# An antibody Fv against ribonuclease P subunit p14

An arginine stands out on a basic loop of the target, within reach of both antibody chains. The target is ribonuclease P protein subunit p14-like isoform X1 from Priapulus caudatus. All structures and binding effects here are predictions, and none is a measurement.

Target: MYERRVITKSEFHYMRVSLDVQNPAKALPVELTNVYFKQAVTAALTRLFGDIGGAMVAVDVLKYNEGDRSAILRVHSHNLVKLWSALTLTDRYMSRKCAFRVHQVSPYLMGLAVNSREYEHT

Starting Fv: VH: QVQLQQSGSELVRPGASVKLSCKASGYTFTNFPIHWVKQRPGQGLEWIGTIYSDDGDTYYDEKFKNKATLTVDTSSSTAFMQLSSLTSEDSAVYFCTRDPYDNDTGEYDSYWGQGTLVTVSA VL: QAVVTQESALTTSPGETVTLTCRSSTGGDDDPGFANWVQEKPDHFFTGLIGDARYRFPGVPARFSGSLIGHKAALTITGAQTEDESVYFCALYVNLHLVFGGGTKLTVL

The predicted pose of the binder on its target:
């Protein structure tokens, strides 16, 4: 039964997330590139798990969108809870107050892509 | 008016420890991180570490993790840096500086302490 | 370990425009968008000039401006003056570390 592949446990999980940065009324707009976004994710892991523990959670940043500071993150499935916890506990990066928003989690990238295309057309 | 008043110069022997202070006034101490910076004669600036005055969270340059300890006393609005196991390489001027960014207003400003000279002499 | 690179020295003349640059060595597309520029005046007197790449601090002369040029942060002095002769440091955040460049000594002749 090919549909019952012994690999029903996905090797990776994918998260669609965004970074919400506080921007007071007098503040100038904050320009964030994928480098900053990746640094914020790495910092969240380091803050929660330390330098060594954070480094053991490998994360790939896919499809970063500067317009809304959103990305798809890829992480090994056994590290999903660690990554999710680190993102949820984030309340700042450097001197800026911020928060990650986790919009969707899926063991399949195509699941996120379908949903993303549906949102983009509406 | 914002001020960062640092403690007076120190003359100490090798192997001793010293604790430097940085008293903040004129702003809400817990709203801004404090950075500590080293300058040896004829040298550039070296970042030692940063302390977040609201929760005491600290970050250090790797070179200083076993040399410096940053603390705060929020009741006195004072940041401290202890330097341990002093050697001649620790002879320098040490500065505290408040992070320039205000998350509540979005404004920037620069405030540096006057520096504390530490001389390590046999 | 991240390294922040600046020109070691630049020479200009009064009235000229000069640009100092700053970048991180962390590879890929660097993001200098949080660069801070600090001036060292005589007797170890430090004053901030520019925050987060382009925001001039109160009291800083209008001839100083910050910008991004490609992957680098830039400090431009439009119409340099003799009192601008000093050392200029750039600081970047890299993964919660605040990293200073080596400083640029500006000479105004």
């Amino acid at each position: 039964m090919y549909e019952r592949r012994v690999i029903t446990k996905s090797e990776f999980h994918y998260m669609r997330v965004s970074l919400d940065v506080q921007n007071p009324a007098k503040a100038l707009p904050v320009e964030l590139t994928n480098v900053y976004f990746k640094q914020a994710v790495t910092a969240a892991l380091t803050r929660l798990f330390g330098d060594i523990g954070g480094a053991m959670v490998a994360v790939d940043v896919l499809k970063y969108n500067e317009g809304d500071r959103s990305a798809i993150l890829r992480v090994h499935s056994h590290n999903l809870v660690k990554l999710w916890s680190a993102l949820t506990l984030t309340d700042r990066y450097m001197s800026r107050k911020c928060a990650f928003r986790v919009h969707q989690v899926s063991p399949y990238l195509m699941g996120l892509a379908v949903n993303s295309r549906e949102y983009e057309h509406t | 008016q914002v001020q960062l008043q640092q403690s007076g110069s120190e003359l100490v022997r090798p192997g001793a420890s010293v604790k430097l202070s940085c008293k903040a006034s004129g702003y809400t101490f817990t709203n801004f991180p404090i950075h500590w910076v080293k300058q040896r004669p004829g040298q550039g600036l070296e970042w030692i570490g940063t302390i977040y005055s609201d929760d005491g969270d600290t970050y250090y340059d790797e070179k200083f993790k076993n040399k410096a300890t940053l603390t705060v006393d929020t009741s006195s609005s004072t940041a401290f840096m202890q330097l341990s196991s002093l050697t001649s390489e620790d002879s320098a001027v040490y500065f505290c500086t408040r992070d320039p960014y205000d998350n509540d207003t979005g404004e920037y400003d620069s405030y540096w302490g006057q520096g504390t000279l530490v001389t390590v002499s046999a | 370990q991240a390294v922040v690179t600046q020109e070691s020295a630049l020479t200009t003349s009064p009235g000229e425009t000069v640009t100092l640059t700053c970048r991180s060595s962390t590879g890929g597309d660097d993001d200098p968008g949080f660069a801070n520029w600090v001036q060292e005046k005589p007797d170890h007197f430090f004053t901030g000039l520019i925050g987060d790449a382009r925001y001039r601090f109160p009291g800083v002369p209008a001839r100083f401006s910050g910008s991004l040029i490609g992957h680098k942060a830039a400090l431009t002095i439009t119409g340099a003056q003799t009192e601008d002769e000093s050392v200029y440091f750039c600081a970047l955040y890299v993964n919660l570390h605040l990293v200073f460049g080596g400083g640029t000594k500006l000479t105004v002749l």

That arginine is R96. Numbering is sequential along each chain. Binder residues are marked heavy or light, and unmarked residues are the target's. Each variant is compared with the parent, the best design so far.

## The loop from R92 to K97

Heavy Y101I+T105D replaces a tyrosine resting on S95 and R96 and a threonine grazing P24, K26 and A27. The pair is predicted to leave the Fv binding much less tightly. No reliable pose emerges, so contacts cannot explain the loss.

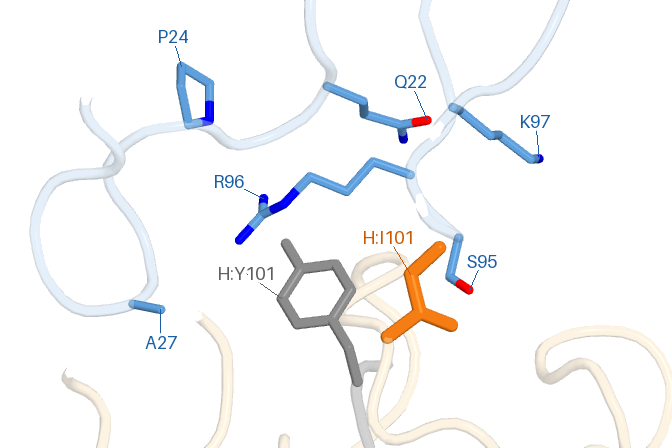
Heavy Y101I near S95 and R96, with the old side chain gray, the new one orange and target residues blue. These views use one predicted model apiece and draw its polar contacts as dashes; the discussion ignores those that don't recur across predictions.

Heavy D99K + light F34S changes an aspartate hydrogen-bonded to S95 and a ring lying against L32, Y36 and M94. The interface is plausibly far less stable, and the pose is uncertain. Lysine may be repelled by the basic loop, while serine offers little hydrophobic surface.

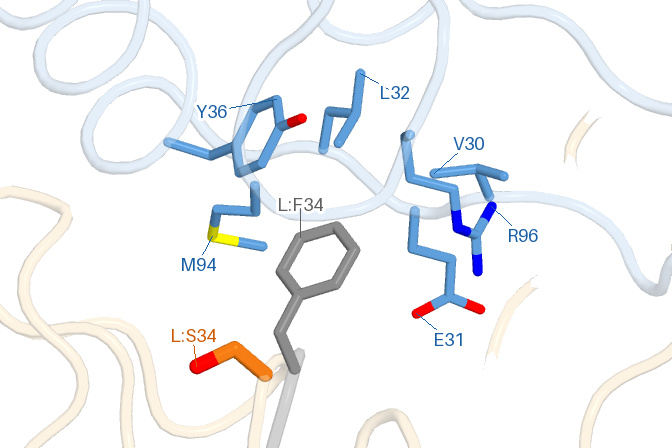
Light F34S near L32, Y36 and M94, with the variant overlaid on the parent's pose.

Heavy Y52Q+Y59Q replaces one tyrosine that contacts R92 and M94, bonding to the latter's backbone, and another that brushes R47. Per the model, this probably impairs recognition. Heavy Q52 hydrogen-bonds to R92 but leaves M94, heavy Q59 makes no lasting contact, and heavy D57 loses its R92 salt bridge. Glutamine may cover this surface less well than a ring.

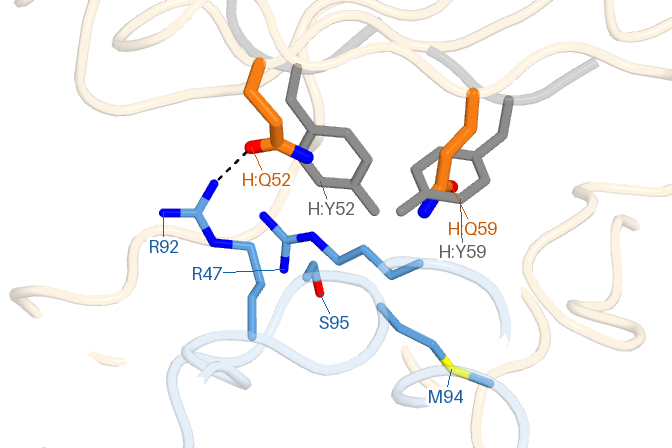
Heavy Y52Q+Y59Q near R47, R92 and M94.

Heavy D99P+Y101F+N103Y alters the CDR-H3 contacts with S95 and R96, including an asparagine that bonds to the S95 and K97 backbones. Model output: greatly impaired binding. There is no dependable pose to inspect, though proline could distort the loop and each mutation removes or relocates a polar group.

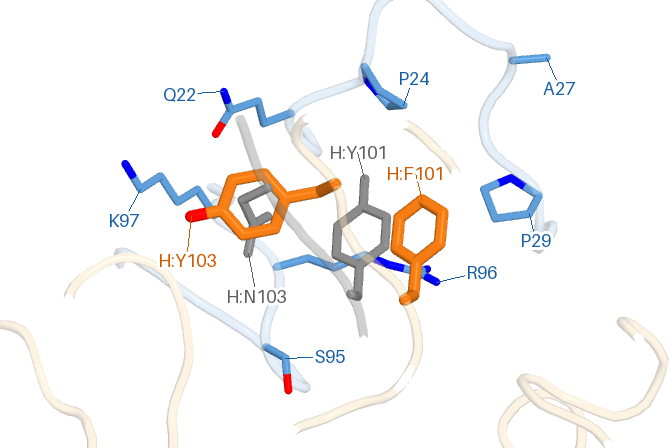
Heavy N103Y+Y101F near Q22, S95, R96 and K97.

## The helix at A43 and the neighbouring arginines

Light Y93R+L96W changes a tyrosine against M94 and a leucine against A43 and target Y93. The Fv is now predicted to bind more tightly, and this variant becomes the parent. Light R93 still contacts M94. Light W96 hydrogen-bonds to the A43 backbone and spreads over T46, R47, R92 and target Y93. The indole's breadth and NH donor may outweigh a lost salt bridge between light R54 and E31.

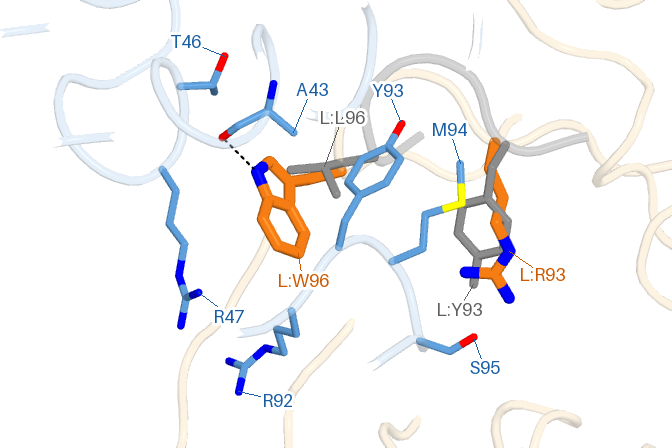
Light L96W+Y93R near A43, T46, R47, R92 and M94.

Heavy D54Y+N103S replaces a salt-bridge partner of R92 and the asparagine lying along R96 and K97. The interface is plausibly less stable. Heavy Y54 finds no stable partner. Heavy S103 keeps its backbone bond to Q22 but seems too short to reach the S95 and K97 backbones.

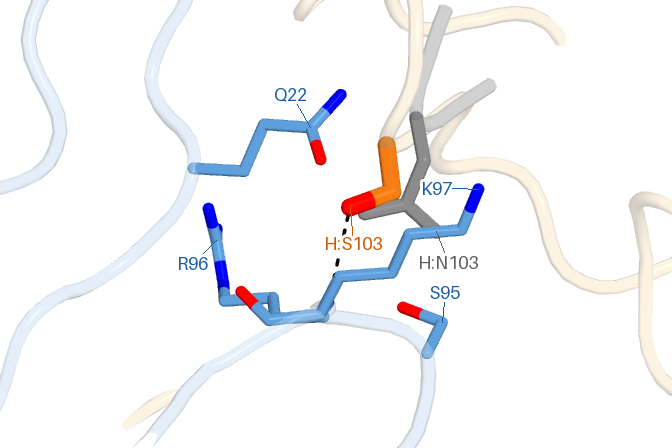
Heavy N103S near Q22, S95, R96 and K97.

Heavy Y101D + light D52L changes a tyrosine that stacks against and hydrogen-bonds to R96, and an aspartate salt-bridged to it. Per the model, recognition is probably severely impaired. The pose shifts, heavy D101 only skims R96, and light L52 contacts V30. Depriving R96 of both ring and countercharge is a likely cause.

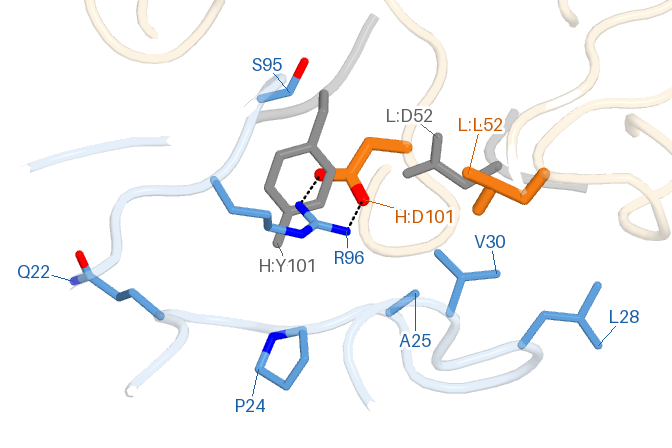
Heavy Y101D + light D52L near V30, S95 and R96.

Heavy D57E+Y59W + light G33L changes an aspartate bridging R47 and R92, the tyrosine brushing R47, and a glycine without steady contacts. Model output: improved binding, so all three carry forward. Heavy E57 keeps both salt bridges, heavy W59 lies on T46 and R47, and light L33 meets Y36. Added packing probably compensates for the lost bridge between heavy K65 and D51.

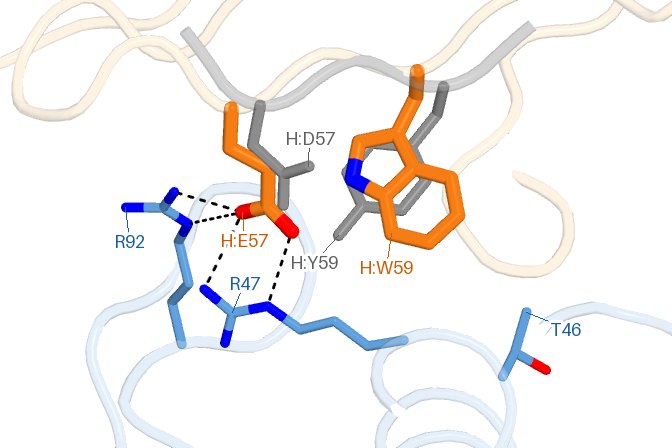
Heavy D57E+Y59W near T46, R47 and R92.

## CDR-H3 and its neighbours

Heavy D99E + light V94Y lengthens the acid bonded to S95 and replaces a valine that just reaches M94. The pair is expected to tighten binding, and it joins the parent. Heavy E99 keeps S95 and adds a salt bridge to R96, while light Y94 has no persistent contact. Heavy Y52 leaves M94, and the heavy K65 bridge returns. Glutamate's extra reach is the likelier explanation, though it is not tested alone.

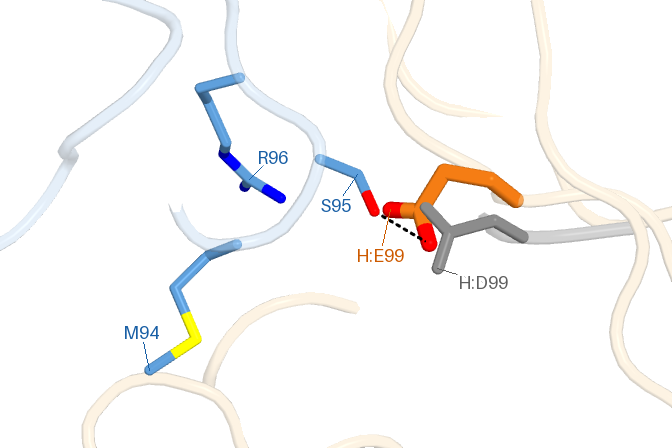
Heavy D99E near M94, S95 and R96.

Heavy Y101H+N103H replaces the tyrosine, now against K26, A27 and R96, and the asparagine bonded to the S95 and K97 backbones. The interface is plausibly less stable. In a shifted pose, heavy H101 bonds to the S95 backbone and heavy H103 to K97, but heavy E99 loses its R96 bridge. The histidines seem to fit this cleft less well despite their hydrogen bonds.

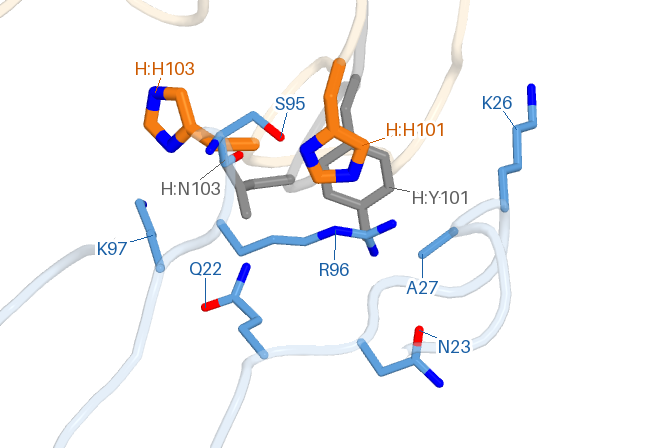
Heavy Y101H+N103H near K26, A27, S95, R96 and K97.

Heavy Y52F+E57V+G106D changes a tyrosine touching R92 and bonded to S95, the glutamate bridging R47 and R92, and a glycine grazing N23 and K26. Per the model, this probably impairs recognition greatly. Heavy F52 moves onto R47, heavy V57 hardly reaches it, and heavy D106 bonds to A25 and K26. Heavy D55 and heavy E99 also lose their salt bridges, suggesting that poorly paired arginines outweigh the new bonds.

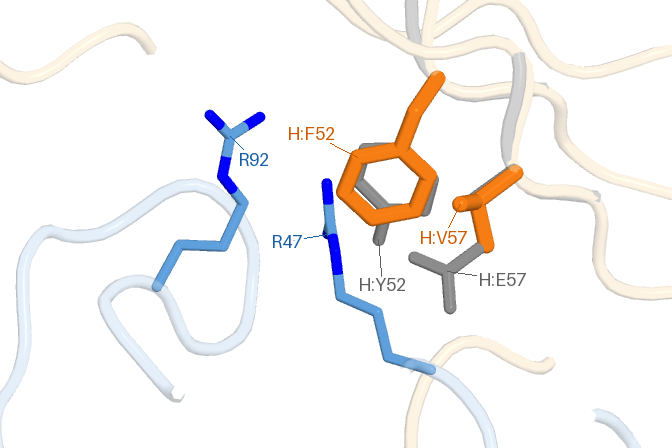
Heavy Y52F+E57V near R47 and R92, with the parent overlaid on the new pose.

Heavy W59A+Y108I replaces the tryptophan on T46 and R47 and a tyrosine hydrogen-bonded to R96 and the K26 backbone. Model output: strongly impaired binding. Neither new residue holds a contact, presumably because alanine is too small and isoleucine has no hydroxyl.

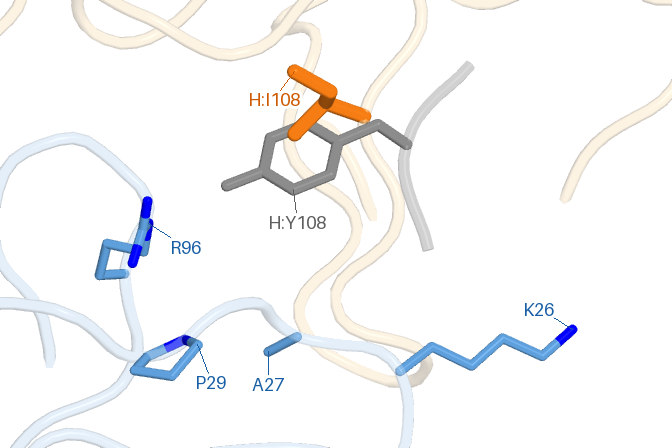
Heavy Y108I near K26, A27, P29 and R96.

## The light-chain loops and the edges of the site

Light P32V+R93S changes a proline brushing Y36 and an arginine that contacts M94 and bonds to S95, close to the like charge of R96. Predicted binding stays about as tight, and the parent is kept. Light V32 has no firm contact and light S93 only grazes M94. Heavy Y52 regains M94, while heavy E99 loses its bonds to S95 and R96. Relief of repulsion may balance the losses.

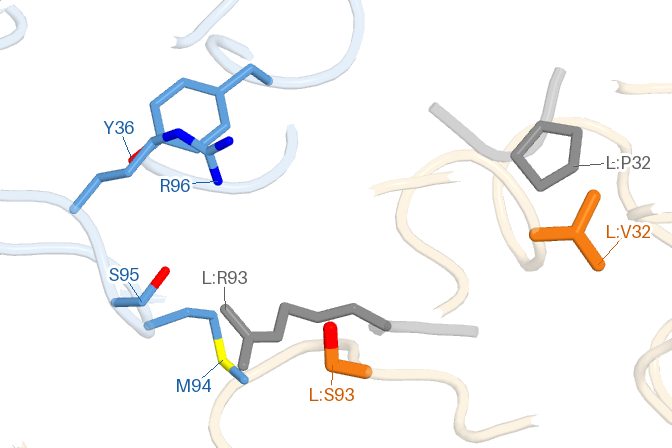
Light R93S+P32V near Y36, M94, S95 and R96.

Light D52E+Y55F+W96Q alters an R96 salt-bridge partner, a tyrosine on P29, and the tryptophan against A43, R47 and R92. The interface is plausibly much less stable. Light E52 keeps the bridge and light F55 contacts L28. Light Q96 touches A43 and bonds to the M94 backbone but leaves both arginines, and light L33 slips off V30 and Y36. Loss of the indole is the leading suspect.

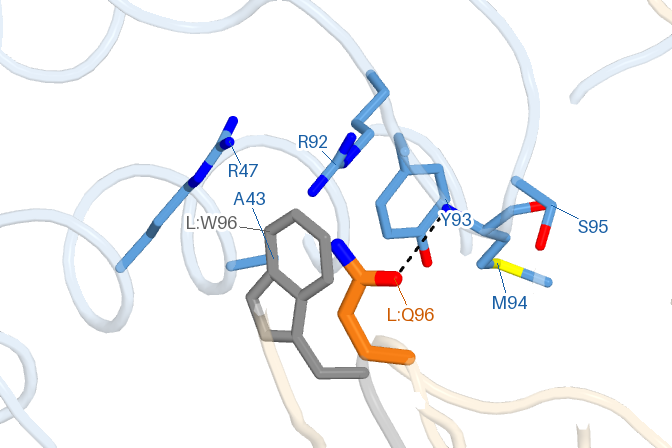
Light W96Q near A43, R47, R92 and M94.

Heavy D55V+Y101I replaces an acid paired with R92 and the tyrosine spanning K26, A27 and R96. Per the model, recognition is probably impaired. Heavy V55 scarcely meets R92, heavy I101 retains only R96, and heavy E99 loses its bridge. These branched hydrophobes apparently replace neither the charge nor the ring's reach.

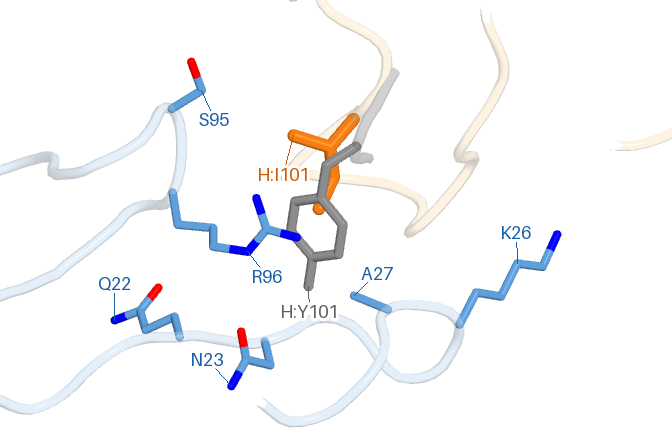
Heavy Y101I near K26, A27 and R96.

Light D30E+P32T+Y55S changes residues that lie against V35, brush Y36 and rest on P29, respectively. Model output: essentially unaltered binding, so the parent stays. Light E30 reaches Q39, while light T32 and light S55 make no lasting contacts. Heavy Y52 again regains M94 as heavy E99 loses its bridge. These peripheral contacts appear exchangeable.

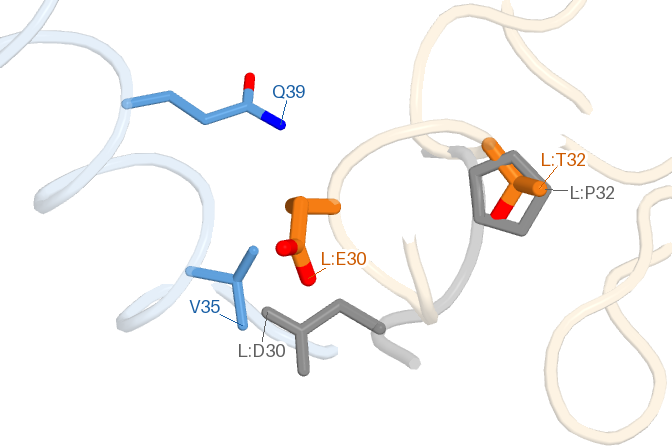
Light D30E+P32T near V35 and Q39, with the parent overlaid on the new pose.

## What this target wants

The best design carries heavy D57E+Y59W+D99E and light G33L+Y93R+V94Y+L96W. Its modelled interface is confident, and its predicted binding is far better than the starting Fv's.

Final Fv: VH: QVQLQQSGSELVRPGASVKLSCKASGYTFTNFPIHWVKQRPGQGLEWIGTIYSDDGETWYDEKFKNKATLTVDTSSSTAFMQLSSLTSEDSAVYFCTREPYDNDTGEYDSYWGQGTLVTVSA VL: QAVVTQESALTTSPGETVTLTCRSSTGGDDDPLFANWVQEKPDHFFTGLIGDARYRFPGVPARFSGSLIGHKAALTITGAQTEDESVYFCALRYNWHLVFGGGTKLTVL

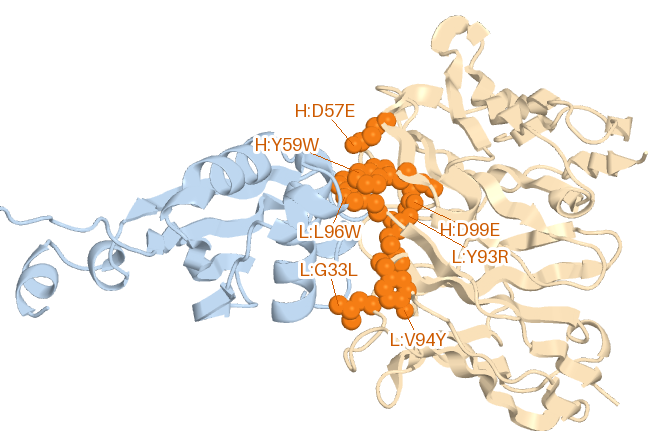
The final complex, with the target pale blue, the binder pale orange and side chains that differ from the start as orange spheres.

The predictions favor surrounding the target's arginines with acids and aromatic rings, although mutations always come in groups, so single-position assignments are inferences. R47 and R92 suit acids at heavy 54, 55 and 57, tyrosine at heavy 52, and tryptophans at heavy 59 and light 96. R96 suits acids at heavy 99 and light 52 and tyrosines at heavy 101 and 108, although the heavy E99 bridge can lapse without a net predicted cost. Asparagine at heavy 103 fits the S95 and K97 backbones, while leucine at light 33 and phenylalanine at light 34 cover the hydrophobic patch around L32 and Y36.

Light 30, 32, 55 and 93 look more tolerant. The predictions argue against exchanging the central acids for hydrophobic or basic residues, shrinking the central rings, or replacing heavy Y101, since every variant that changes it is predicted to bind less well.